Substitutions in an antibody Fv against the RimO TRAM domain

The target is the TRAM domain of ribosomal protein uS12 methylthiotransferase RimO from Carboxydothermus hydrogenoformans.

Target sequence, whose residues are written without a prefix: KALVGKKIPVIVEKKIRGENLYLGRTYMDAPEIDGIIEIKAEKRLKKGQIINVLITDYDIYDLKGEFIN

Starting antibody Fv, with heavy-chain residues marked H: and light-chain residues marked L:, each chain numbered sequentially from 1: VH: QVQLPESGPRLVKPSETLSLTCSVSGESISEFLLWWTWIRQHPGKGLEWIGNINYSGNTHYSPSLKTRLTISIDTSKNQFYLRLNSATAADTAVYYCARIQINYSRELRKWLGMDVWGQGTTVTVSS VL: DIVMTQSPLSLPVTPGEPASISCRSSQSVVDSNGRNFLDWYLQKPGQSPQLLIYLASYRASGVPDRFSGSGSGTYFTLKISRVEAEDVGVYYCMQSRKLPLTFGQGTKVEIK

The two are predicted to dock like this:
């Protein structure tokens, strides 16, 4: 919702097979923004890694974003 | 095999609380890609979404019911619940629980709908 | 709310012939990645609804290939290439792009 255009910390959960896409969840103490994030990344990421993601879109059940660093 | 039997009182008096349980078997309710959903269907009418909940307790509620509605989850019992306060005859319906499984693939870009449904339970609100 | 409008609401069919149901949404149900969040469900007499089609055009597991979905944005079609007796029931479209999740009114398919 209001998160589009914001950079947030995300925990990487798994890689989507055959893509430069990952699934993660928000790394925050505030449960109202806890959710699933679809992450586009050119760089290989590891499960459990904490990354910064620029939020670019949203759906009912997930956010979409791009790996920054 | 995943199953979602609904249970609870079949007759509710007006002004009382309608309470239902969905018992999940065949998988864990706490998987983070799953949402657990309540749907109802009034006699001779179509389907109406009530709300849903995920493993961490995040909820979405139908705006028309939100002021009377609570959906909750108990991961230790593998169950999720519907409470609808101040019941009226308009709440008479068949109530279903259903599962939404979220899947991702670039080639398919899948976002599954309600792929598993309970058998439904009829609740009558009658004075 | 996104209003889902189905046509026709009643569809008498002859077995072996094709059938077509349309669904129109009051707002776009497509996301920024081009996915159309539109499902089709069938409720056979006396049964719970069952998922037929998700993301406008993908058949759910076990759904025969005589069922196909198409469309984009605000207009969608479910087609049955050759209707069988077991296909009778009420067909619903549903959008999941925005809350609240909303269904069409249903299209009752029955043998004439």
């Amino acid at each position: 919702k209001a998160l589009v255009g914001k950079k947030i910390p995300v925990i990487v959960e798994k890689k989507i097979r055959g893509e430069n896409l990952y699934l993660g969840r928000t790394y925050m103490d505030a449960p109202e923004i806890d959710g699933i994030i679809e992450i586009k990344a050119e760089k290989r990421l590891k499960k459990g890694q904490i990354i910064n993601v620029l939020i670019t879109d949203y759906d009912i059940y997930d956010l979409k974003g791009e790996f920054i660093n | 095999q995943v199953q979602l039997p609904e249970s609870g009182p079949r007759l509710v008096k007006p002004s009382e609380t309608l309470s239902l349980t969905c018992s999940v078997s065949g998988e864990s309710i706490s998987e983070f890609l799953l949402w657990w959903t309540w749907i109802r269907q009034h006699p001779g009418k179509g389907l109406e979404w009530i709300g849903n909940i995920n493993y961490s307790g995040n909820t979405h509620y139908s705006p028309s019911l939100k002021t009377r509605l609570t959906i909750s989850i108990d991961t230790s019992k593998n169950q999720f619940y519907l409470r609808l306060n101040s019941a009226t005859a308009a709440d008479t319906a068949v109530y279903y629980c259903a599962r939404i499984q979220i899947n991702y693939s670039r080639e398919l870009r899948k976002w599954l709908g309600m792929d598993v449904w309970g058998q439904g339970t009829t609740v009558t609100v009658s004075s | 709310d996104i209003v889902m409008t189905q046509s026709p609401l009643s569809l008498p069919v002859t077995p072996g012939e094709p059938a077509s149901i349309s669904c129109r949404s009051s707002q776009s149900v497509v996301d920024s990645n081009g996915r159309n969040f539109l499902d089709w469900y069938l409720q056979k007499p006396g049964q719970s609804p069952q998922l037929l089609i998700y993301l406008a055009s993908y058949r759910a597991s076990g759904v025969p290939d005589r069922f196909s979905g198409s469309g984009s944005g605000t207009y969608f079609t479910l087609k049955i290439s050759r209707v069988e007796a077991e296909d009778v029931g009420v067909y619903y479209c549903m959008q999941s792009r925005k809350l609240p999740l909303t269904f069409g009114q249903g299209t009752k398919v029955e043998i004439k």

Nothing here was measured in the laboratory: every structure and every effect described is a computed prediction.

Trial 1. The substitutions are L:S32V + L:N33L, neighbors in CDR-L1. Both old side chains are small and polar, and both new ones are apolar. The starting design is the first reference, and the model does not place it reliably on the target, so no contacts can be read for the old residues. The pair is predicted to be harmful, and the reference stays as it is. The new complex is not placed reliably either, so the contacts offer no explanation for the result.

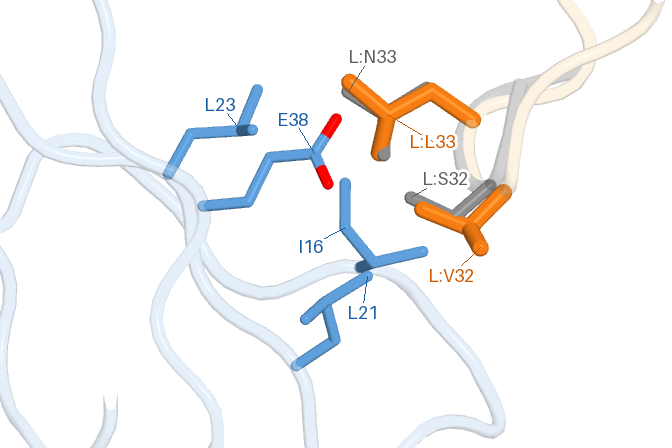
Close-up of L:S32V + L:N33L near target I16, L21, L23 and E38, with the old side chains in gray, the new ones in orange, the target in blue, and the old binder laid onto the new pose. These views use one predicted model apiece and draw its polar contacts as dashes; the text follows the consensus of the predictions, so the two can differ.

Trial 2. The substitution is H:R106V, in CDR-H3. It replaces a long, positively charged side chain with a short apolar one. The reference is still the starting design, so what H:R106 touches is unknown. The substitution is predicted to be harmless, neither gaining nor losing noticeably, and the reference is kept. With no dependable pose before or after, this says little about what an arginine at this position might do in a well-placed complex.

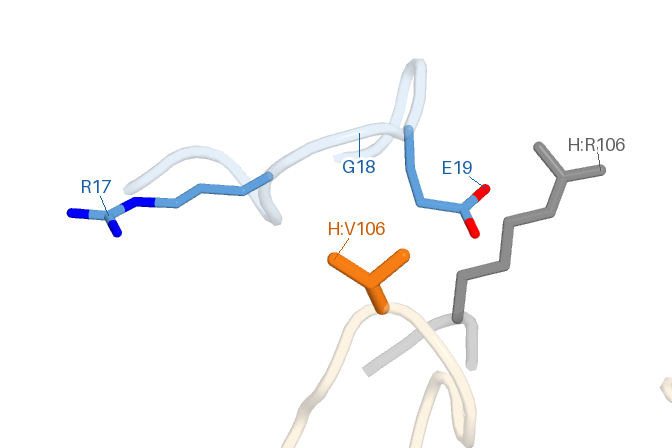
Close-up of H:R106V near target R17, G18 and E19, with the old binder laid onto the new pose.

Trial 3. The substitution is L:L101H, in CDR-L3. Leucine is purely apolar, while histidine is aromatic and can also hydrogen-bond. The old residue's contacts cannot be read, for the same reason as before. The substitution is predicted to be very helpful, and the design carrying L:H101 becomes the reference. A pose can now be read, in which L:H101 hydrogen-bonds to target Y61 and rests against its ring. A likely reason is that histidine offers this tyrosine both aromatic contact and a polar partner, where leucine offers only bulk.

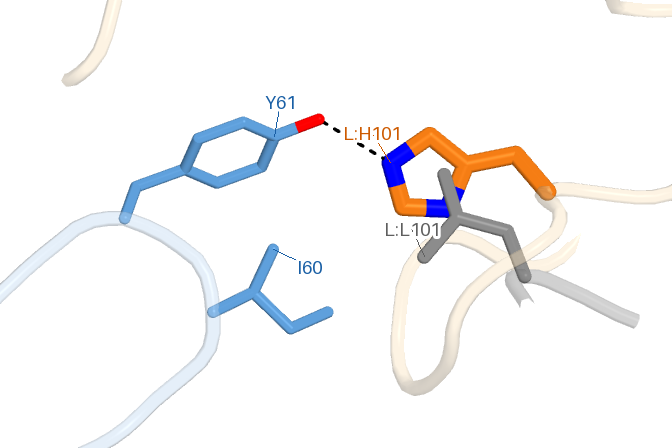
Close-up of L:L101H with target I60 and Y61.

Trial 4. The substitution is L:L99P, two positions before L:H101 in CDR-L3. In the reference, L:L99 makes apolar contact with target I60. The substitution is predicted to be harmful, and the reference does not change. Proline still touches I60, and H:N58 even gains contact with target D34, so the listed contacts do not account for the loss. One possibility is that proline, which restricts the backbone, suits this loop poorly.

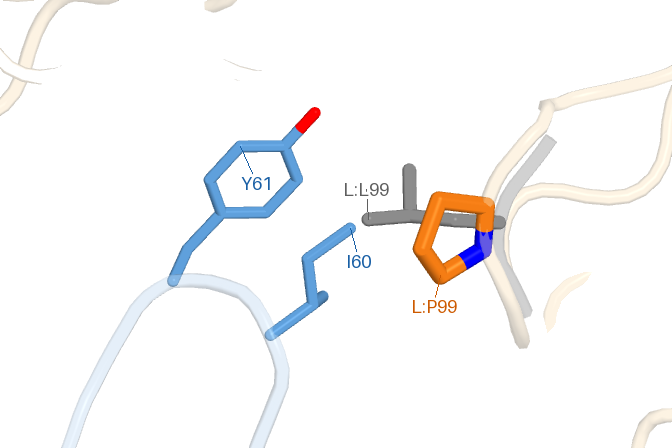
Close-up of L:L99P with target I60 and Y61.

Trial 5. The substitution is H:S105R, in CDR-H3, where a small side chain gives way to a long, charged one. The old serine only grazes target I16. The substitution is predicted to be harmful, so the reference remains. H:R105 finds no lasting contact with the target. Nearby in the loop, H:W111 gains contact with target Y61 while H:L112 loses its own. Perhaps a bulky charge next to an apolar isoleucine has no suitable partner.

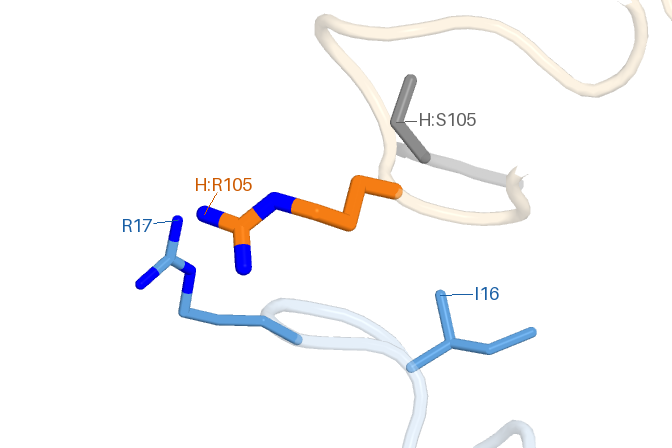
Close-up of H:S105R with target I16 and R17.

Trial 6. The substitutions are H:L33Y, in CDR-H1, + H:Y104F, in CDR-H3. In the reference, H:L33 sits against target L23 and I36. H:Y104 covers I16, L23 and I36 and hydrogen-bonds to D62. Together the substitutions are predicted to be harmful, and the reference holds. H:Y33 now only brushes I36, and H:F104 lies against K14 and L23 without any bond to D62. H:S56 gains a hydrogen bond to D34. Phenylalanine lacks the hydroxyl that tyrosine has, which may explain part of the loss, but the pair cannot be separated here.

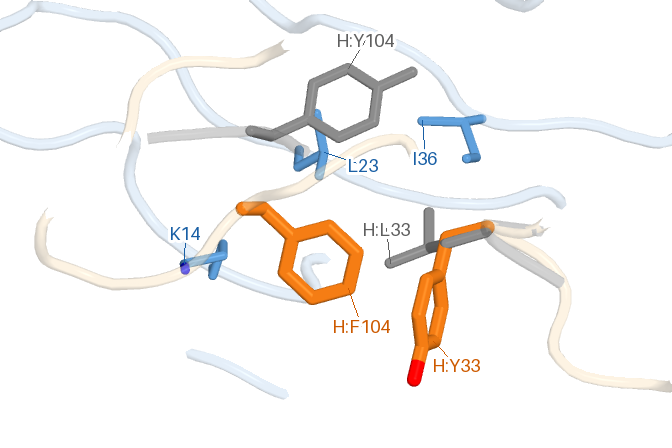
Close-up of H:L33Y + H:Y104F with target K14, L23 and I36, with the old binder laid onto the new pose.

Trial 7. The substitution is L:H101Y, in CDR-L3. The old histidine hydrogen-bonds to target Y61 and rests against it. Tyrosine is also aromatic and can also hydrogen-bond, but it is larger. The substitution is predicted to be severely harmful, and the reference is retained. The model no longer places the complex dependably, so no new contacts can be read. Since tyrosine keeps some polarity, its extra size is the more plausible cause.

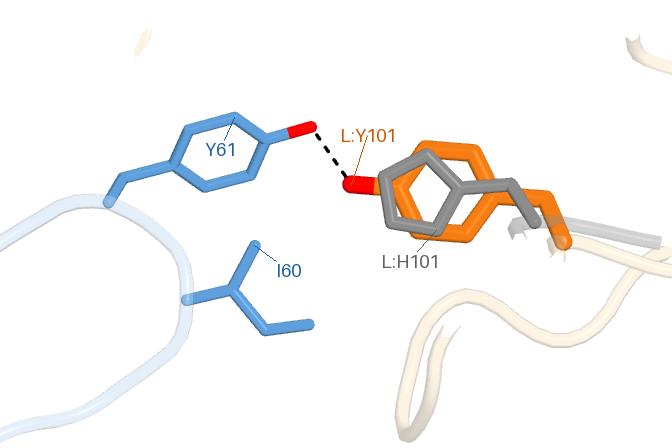
Close-up of L:H101Y with target I60 and Y61.

Trial 8. The substitution is H:N58I, in CDR-H2. The old asparagine side chain hydrogen-bonds to the backbone of target D34. Isoleucine cannot make such a bond. The substitution is predicted to be harmless, and with no real gain the reference stays in place. H:I58 turns up against target P31 instead. New apolar contact with proline may roughly make up for the lost hydrogen bond.

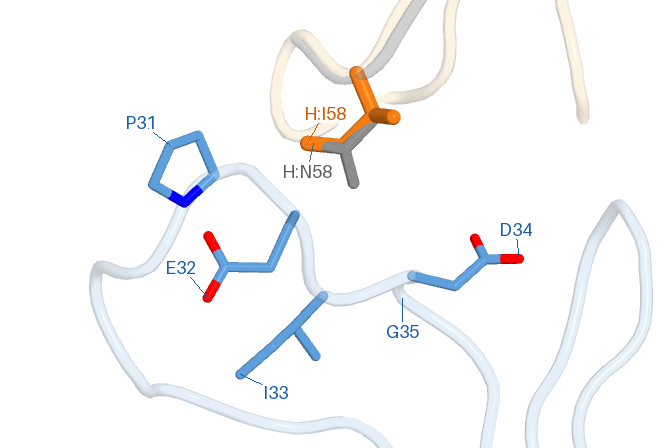
Close-up of H:N58I with target P31, E32, I33, D34 and G35.

Trial 9. The substitutions are H:R106A, in CDR-H3, + L:H101F, in CDR-L3. H:R106 lies along target G18 and E19, while L:H101 both hydrogen-bonds to Y61 and rests against it. The combination is predicted to be severely harmful, leaving the reference unchanged. H:A106 merely skims I16, R17 and E19. L:F101 still touches Y61 but no longer hydrogen-bonds to it, and L:R97 loses its salt bridge with target D59. Less polar and charged contact is a reasonable explanation, though this trial cannot say which substitution matters more.

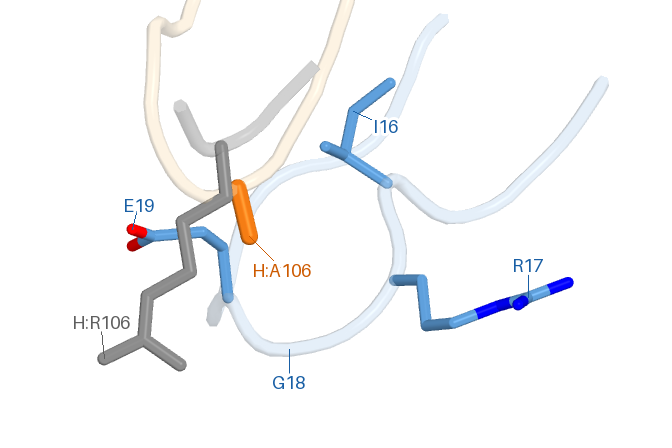
Close-up of H:R106A, from the trial that also carries L:H101F, with target I16, R17, G18 and E19.

Trial 10. The substitutions are H:L33N, in CDR-H1, + H:Y104W, in CDR-H3. As before, H:L33 covers target L23 and I36, and H:Y104 covers I16, L23 and I36 with a hydrogen bond to D62. The pair is predicted to be severely harmful, and the reference is not replaced. H:W104 keeps all of those contacts and adds more with D62, and H:H60 gains a hydrogen bond to the backbone of target I60. H:N33, however, barely reaches I36. Placing a polar side chain on an apolar patch is therefore one suspect, but the larger tryptophan is not cleared.

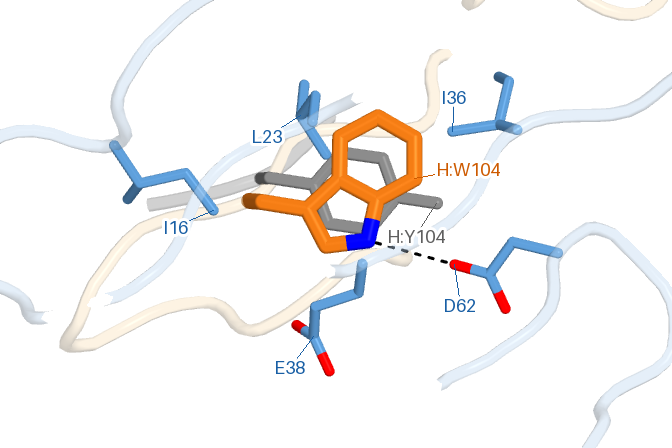
Close-up of H:Y104W, from the trial that also carries H:L33N, with target I16, L23, I36, E38 and D62.

Trial 11. The substitutions are H:Y55E + H:H60I, both in CDR-H2. H:Y55 has only light contact with target R25 and D34, and H:H60 rests against Y61. Together they are predicted to be severely harmful, and the reference stands. H:E55 grazes R25 alone, while H:I60 touches target I60 and Y61. H:N58 gains contact with D34, but L:R97 loses its salt bridge with D59. A negative charge brought near D34 may be unwelcome, although the effects of the two substitutions remain entangled.

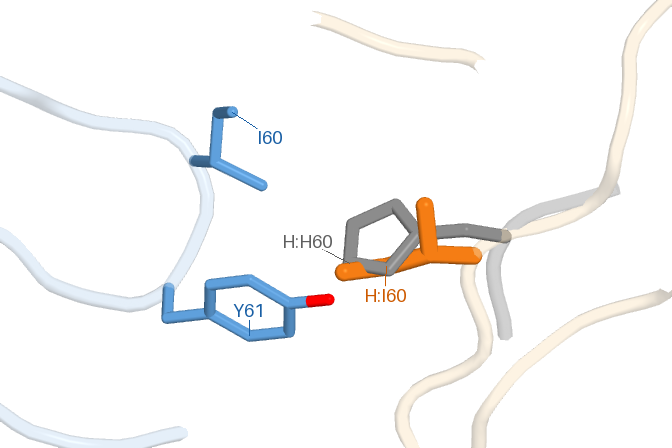
Close-up of H:H60I, from the trial that also carries H:Y55E, with target I60 and Y61.

Trial 12. The substitutions are H:H60K, in CDR-H2, + H:E107R, in CDR-H3. H:H60 rests against target Y61, and H:E107 has no lasting contact with the target. The pair is predicted to be helpful, and the design with both becomes the reference. H:K60 hydrogen-bonds to the backbone of target I60, while H:R107 still has no settled contact. The backbone of H:N58 also forms a hydrogen bond with the backbone of E32. Both substitutions make the binder more positive, which may suit a site containing D59 and D62, but the benefit cannot be credited to either one.

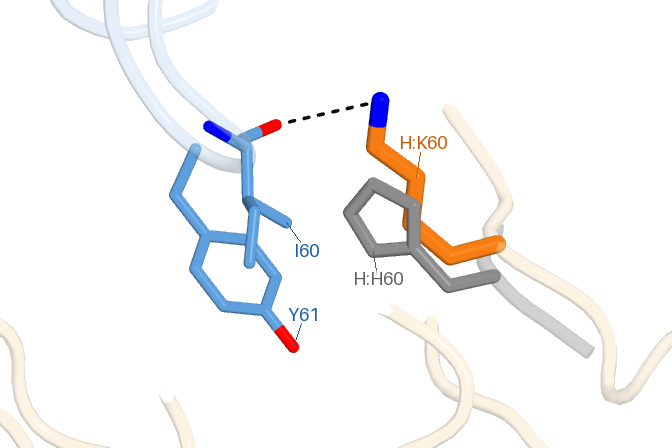
Close-up of H:H60K, from the trial that also carries H:E107R, with target I60 and Y61.

Trial 13. The substitution is H:W35R, in CDR-H1. The old tryptophan rests against target Y61. Arginine is long as well, but charged instead of aromatic. The substitution is predicted to be helpful, and the design with H:R35 takes over as the reference. H:R35 keeps the contact with Y61, and H:L33 gains contact with L23. In CDR-H2, H:S56 exchanges a hydrogen bond to the backbone of P31 for one to D34. H:N58 loses its contacts with E32 and bonds through its side chain to the backbone of P31. Arginine may do well here because it can lie against an aromatic ring while bringing positive charge to a partly acidic site.

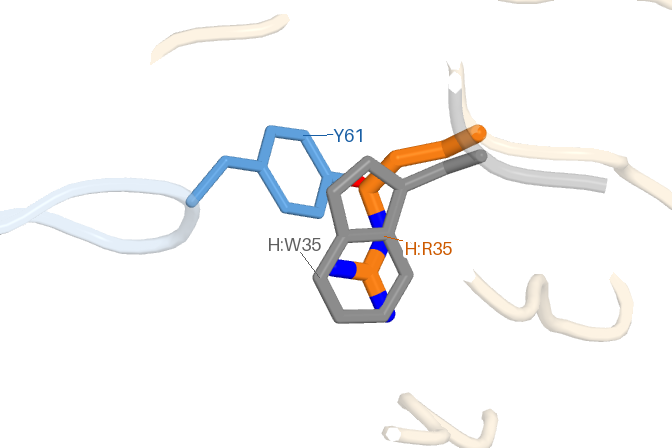
Close-up of H:W35R with target Y61.

Trial 14. The substitution is H:N54A, in CDR-H2. The old side chain hydrogen-bonds to the backbone of target D34, and alanine cannot do so. The substitution is predicted to be harmless, and the reference carries on. H:A54 just touches D34. Several neighbors also lose contacts: H:F32 with G24, H:Y55 with R25, and H:K60 with Y61. The hydrogen bond at this position seems to contribute little that the rest of the interface cannot cover.

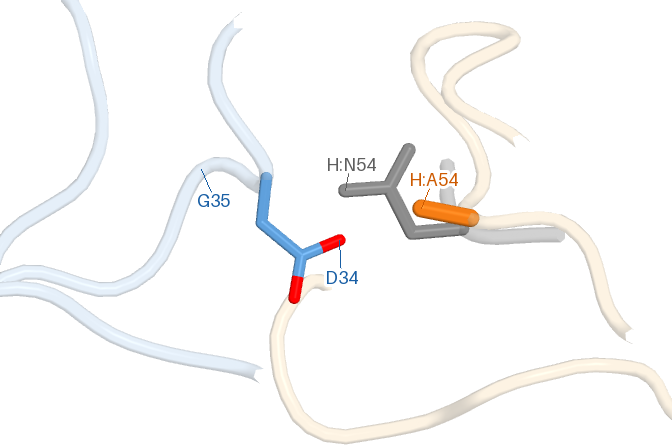
Close-up of H:N54A with target D34 and G35.

Trial 15. The substitution is L:H101F, in CDR-L3, this time on its own. L:H101 hydrogen-bonds to target Y61 and rests against it. The substitution is predicted to be severely harmful, and the reference survives. L:F101 lies against both I60 and Y61, and H:R35 gains a salt bridge with D34, while H:N58 picks up contact with I33 and D34. Lost are the hydrogen bond from position 101, the one between H:S56 and D34, and the contacts of H:F32 with G24 and H:Y55 with R25. Aromatic contact is evidently not enough in the model, and phenylalanine's inability to hydrogen-bond is the likely reason.

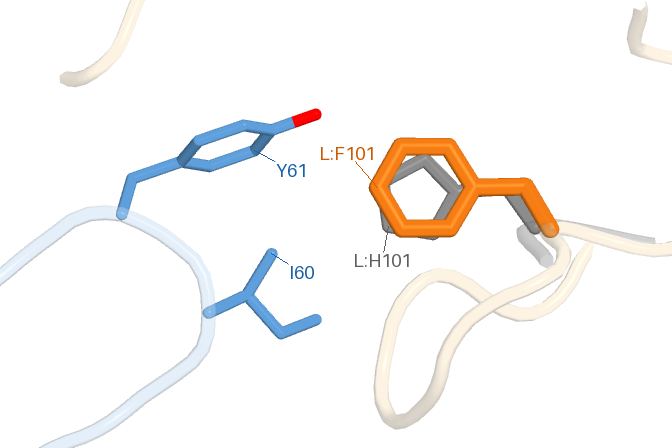
Close-up of L:H101F with target I60 and Y61.

Trial 16. The substitution is H:Y55Q, in CDR-H2. The old tyrosine rests against target R25. Glutamine is smaller, polar and uncharged. The substitution is predicted to be harmless, so the reference persists. H:Q55 has only slight contact with R25 and D34, and H:F32 loses its contact with G24. The tyrosine's contact with R25 probably adds little to the predicted binding.

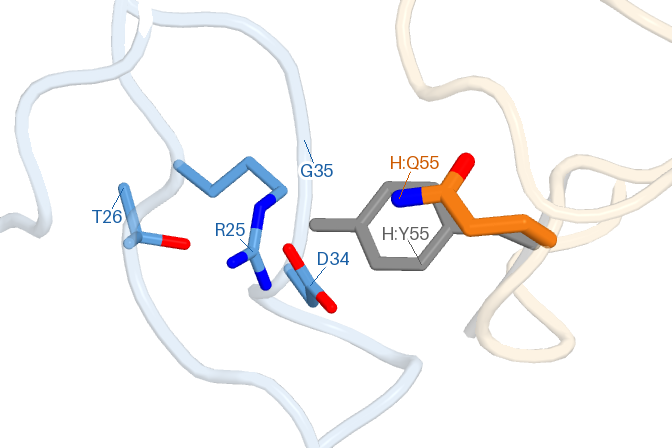
Close-up of H:Y55Q with target R25, T26, D34 and G35.

Trial 17. The substitutions are H:Y104F, in CDR-H3, + L:L99K, in CDR-L3. H:Y104 covers target I16, L23 and I36 and hydrogen-bonds to D62, while L:L99 sits against I60. The pair is predicted to be severely harmful, and the reference is not displaced. The complex is no longer placed with any confidence, so the new contacts are unknown. Losing the tyrosine hydroxyl and setting a charge against an apolar isoleucine could each contribute, and the trial does not separate them.

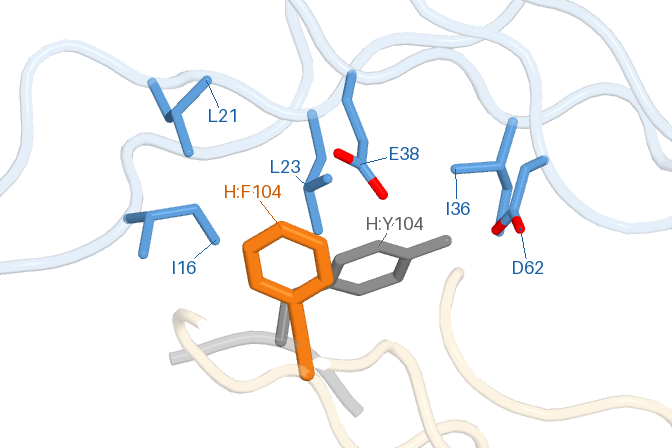
Close-up of H:Y104F, from the trial that also carries L:L99K, with target I16, L21, L23, I36, E38 and D62.

The best design overall is the one from trial 13. It carries L:L101H, H:H60K + H:E107R, and H:W35R, and it is predicted to be far better than the starting design. Its modelled interface is only moderately confident.

Final antibody Fv, heavy and light chains: VH: QVQLPESGPRLVKPSETLSLTCSVSGESISEFLLRWTWIRQHPGKGLEWIGNINYSGNTKYSPSLKTRLTISIDTSKNQFYLRLNSATAADTAVYYCARIQINYSRRLRKWLGMDVWGQGTTVTVSS VL: DIVMTQSPLSLPVTPGEPASISCRSSQSVVDSNGRNFLDWYLQKPGQSPQLLIYLASYRASGVPDRFSGSGSGTYFTLKISRVEAEDVGVYYCMQSRKLPHTFGQGTKVEIK

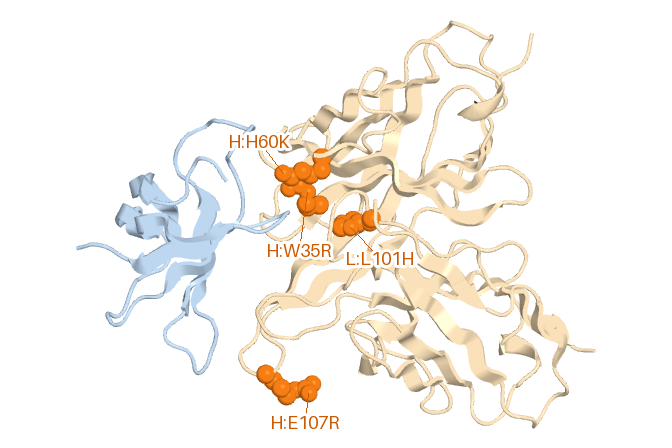
The whole final complex, with the target in pale blue, the binder in pale orange, and the side chains that differ from the start as orange spheres.

What this target wants from a binder, as far as the predictions go, is an apolar center surrounded by well-placed polar and positive groups. Whether any of these designs truly binds is unknown.

Target Y61 is the clearest anchor. The predictions favor histidine at L:101, which both touches Y61 and hydrogen-bonds to it. Leucine, tyrosine and phenylalanine all fare much worse there. Arginine at H:35 is favored over tryptophan beside the same tyrosine. Lysine at H:60 looks favorable too, but it was only seen together with H:E107R.

The apolar patch of I16, L23 and I36 is covered by H:L33 and H:Y104. The predictions favor leaving both alone, since every replacement tried lost ground. Those replacements always came in pairs, so the share of each position is uncertain. L:L99, against I60, also looks best left apolar and flexible: proline is harmful there, and lysine failed alongside another substitution.

Positive charge has acidic partners here. In the final model H:K110 pairs with D59 and D62, L:R97 with D59, and H:R106 with E19. None of these was tested decisively, so keeping them is a cautious choice. Charge still needs the right place, as the arginine at H:105 shows.

CDR-H2 is more forgiving. H:N54A, H:N58I and H:Y55Q are all predicted to be harmless, which makes these positions reasonable places for further variation. Glutamate at H:55 is better avoided near D34, though it was only tried together with H:H60I.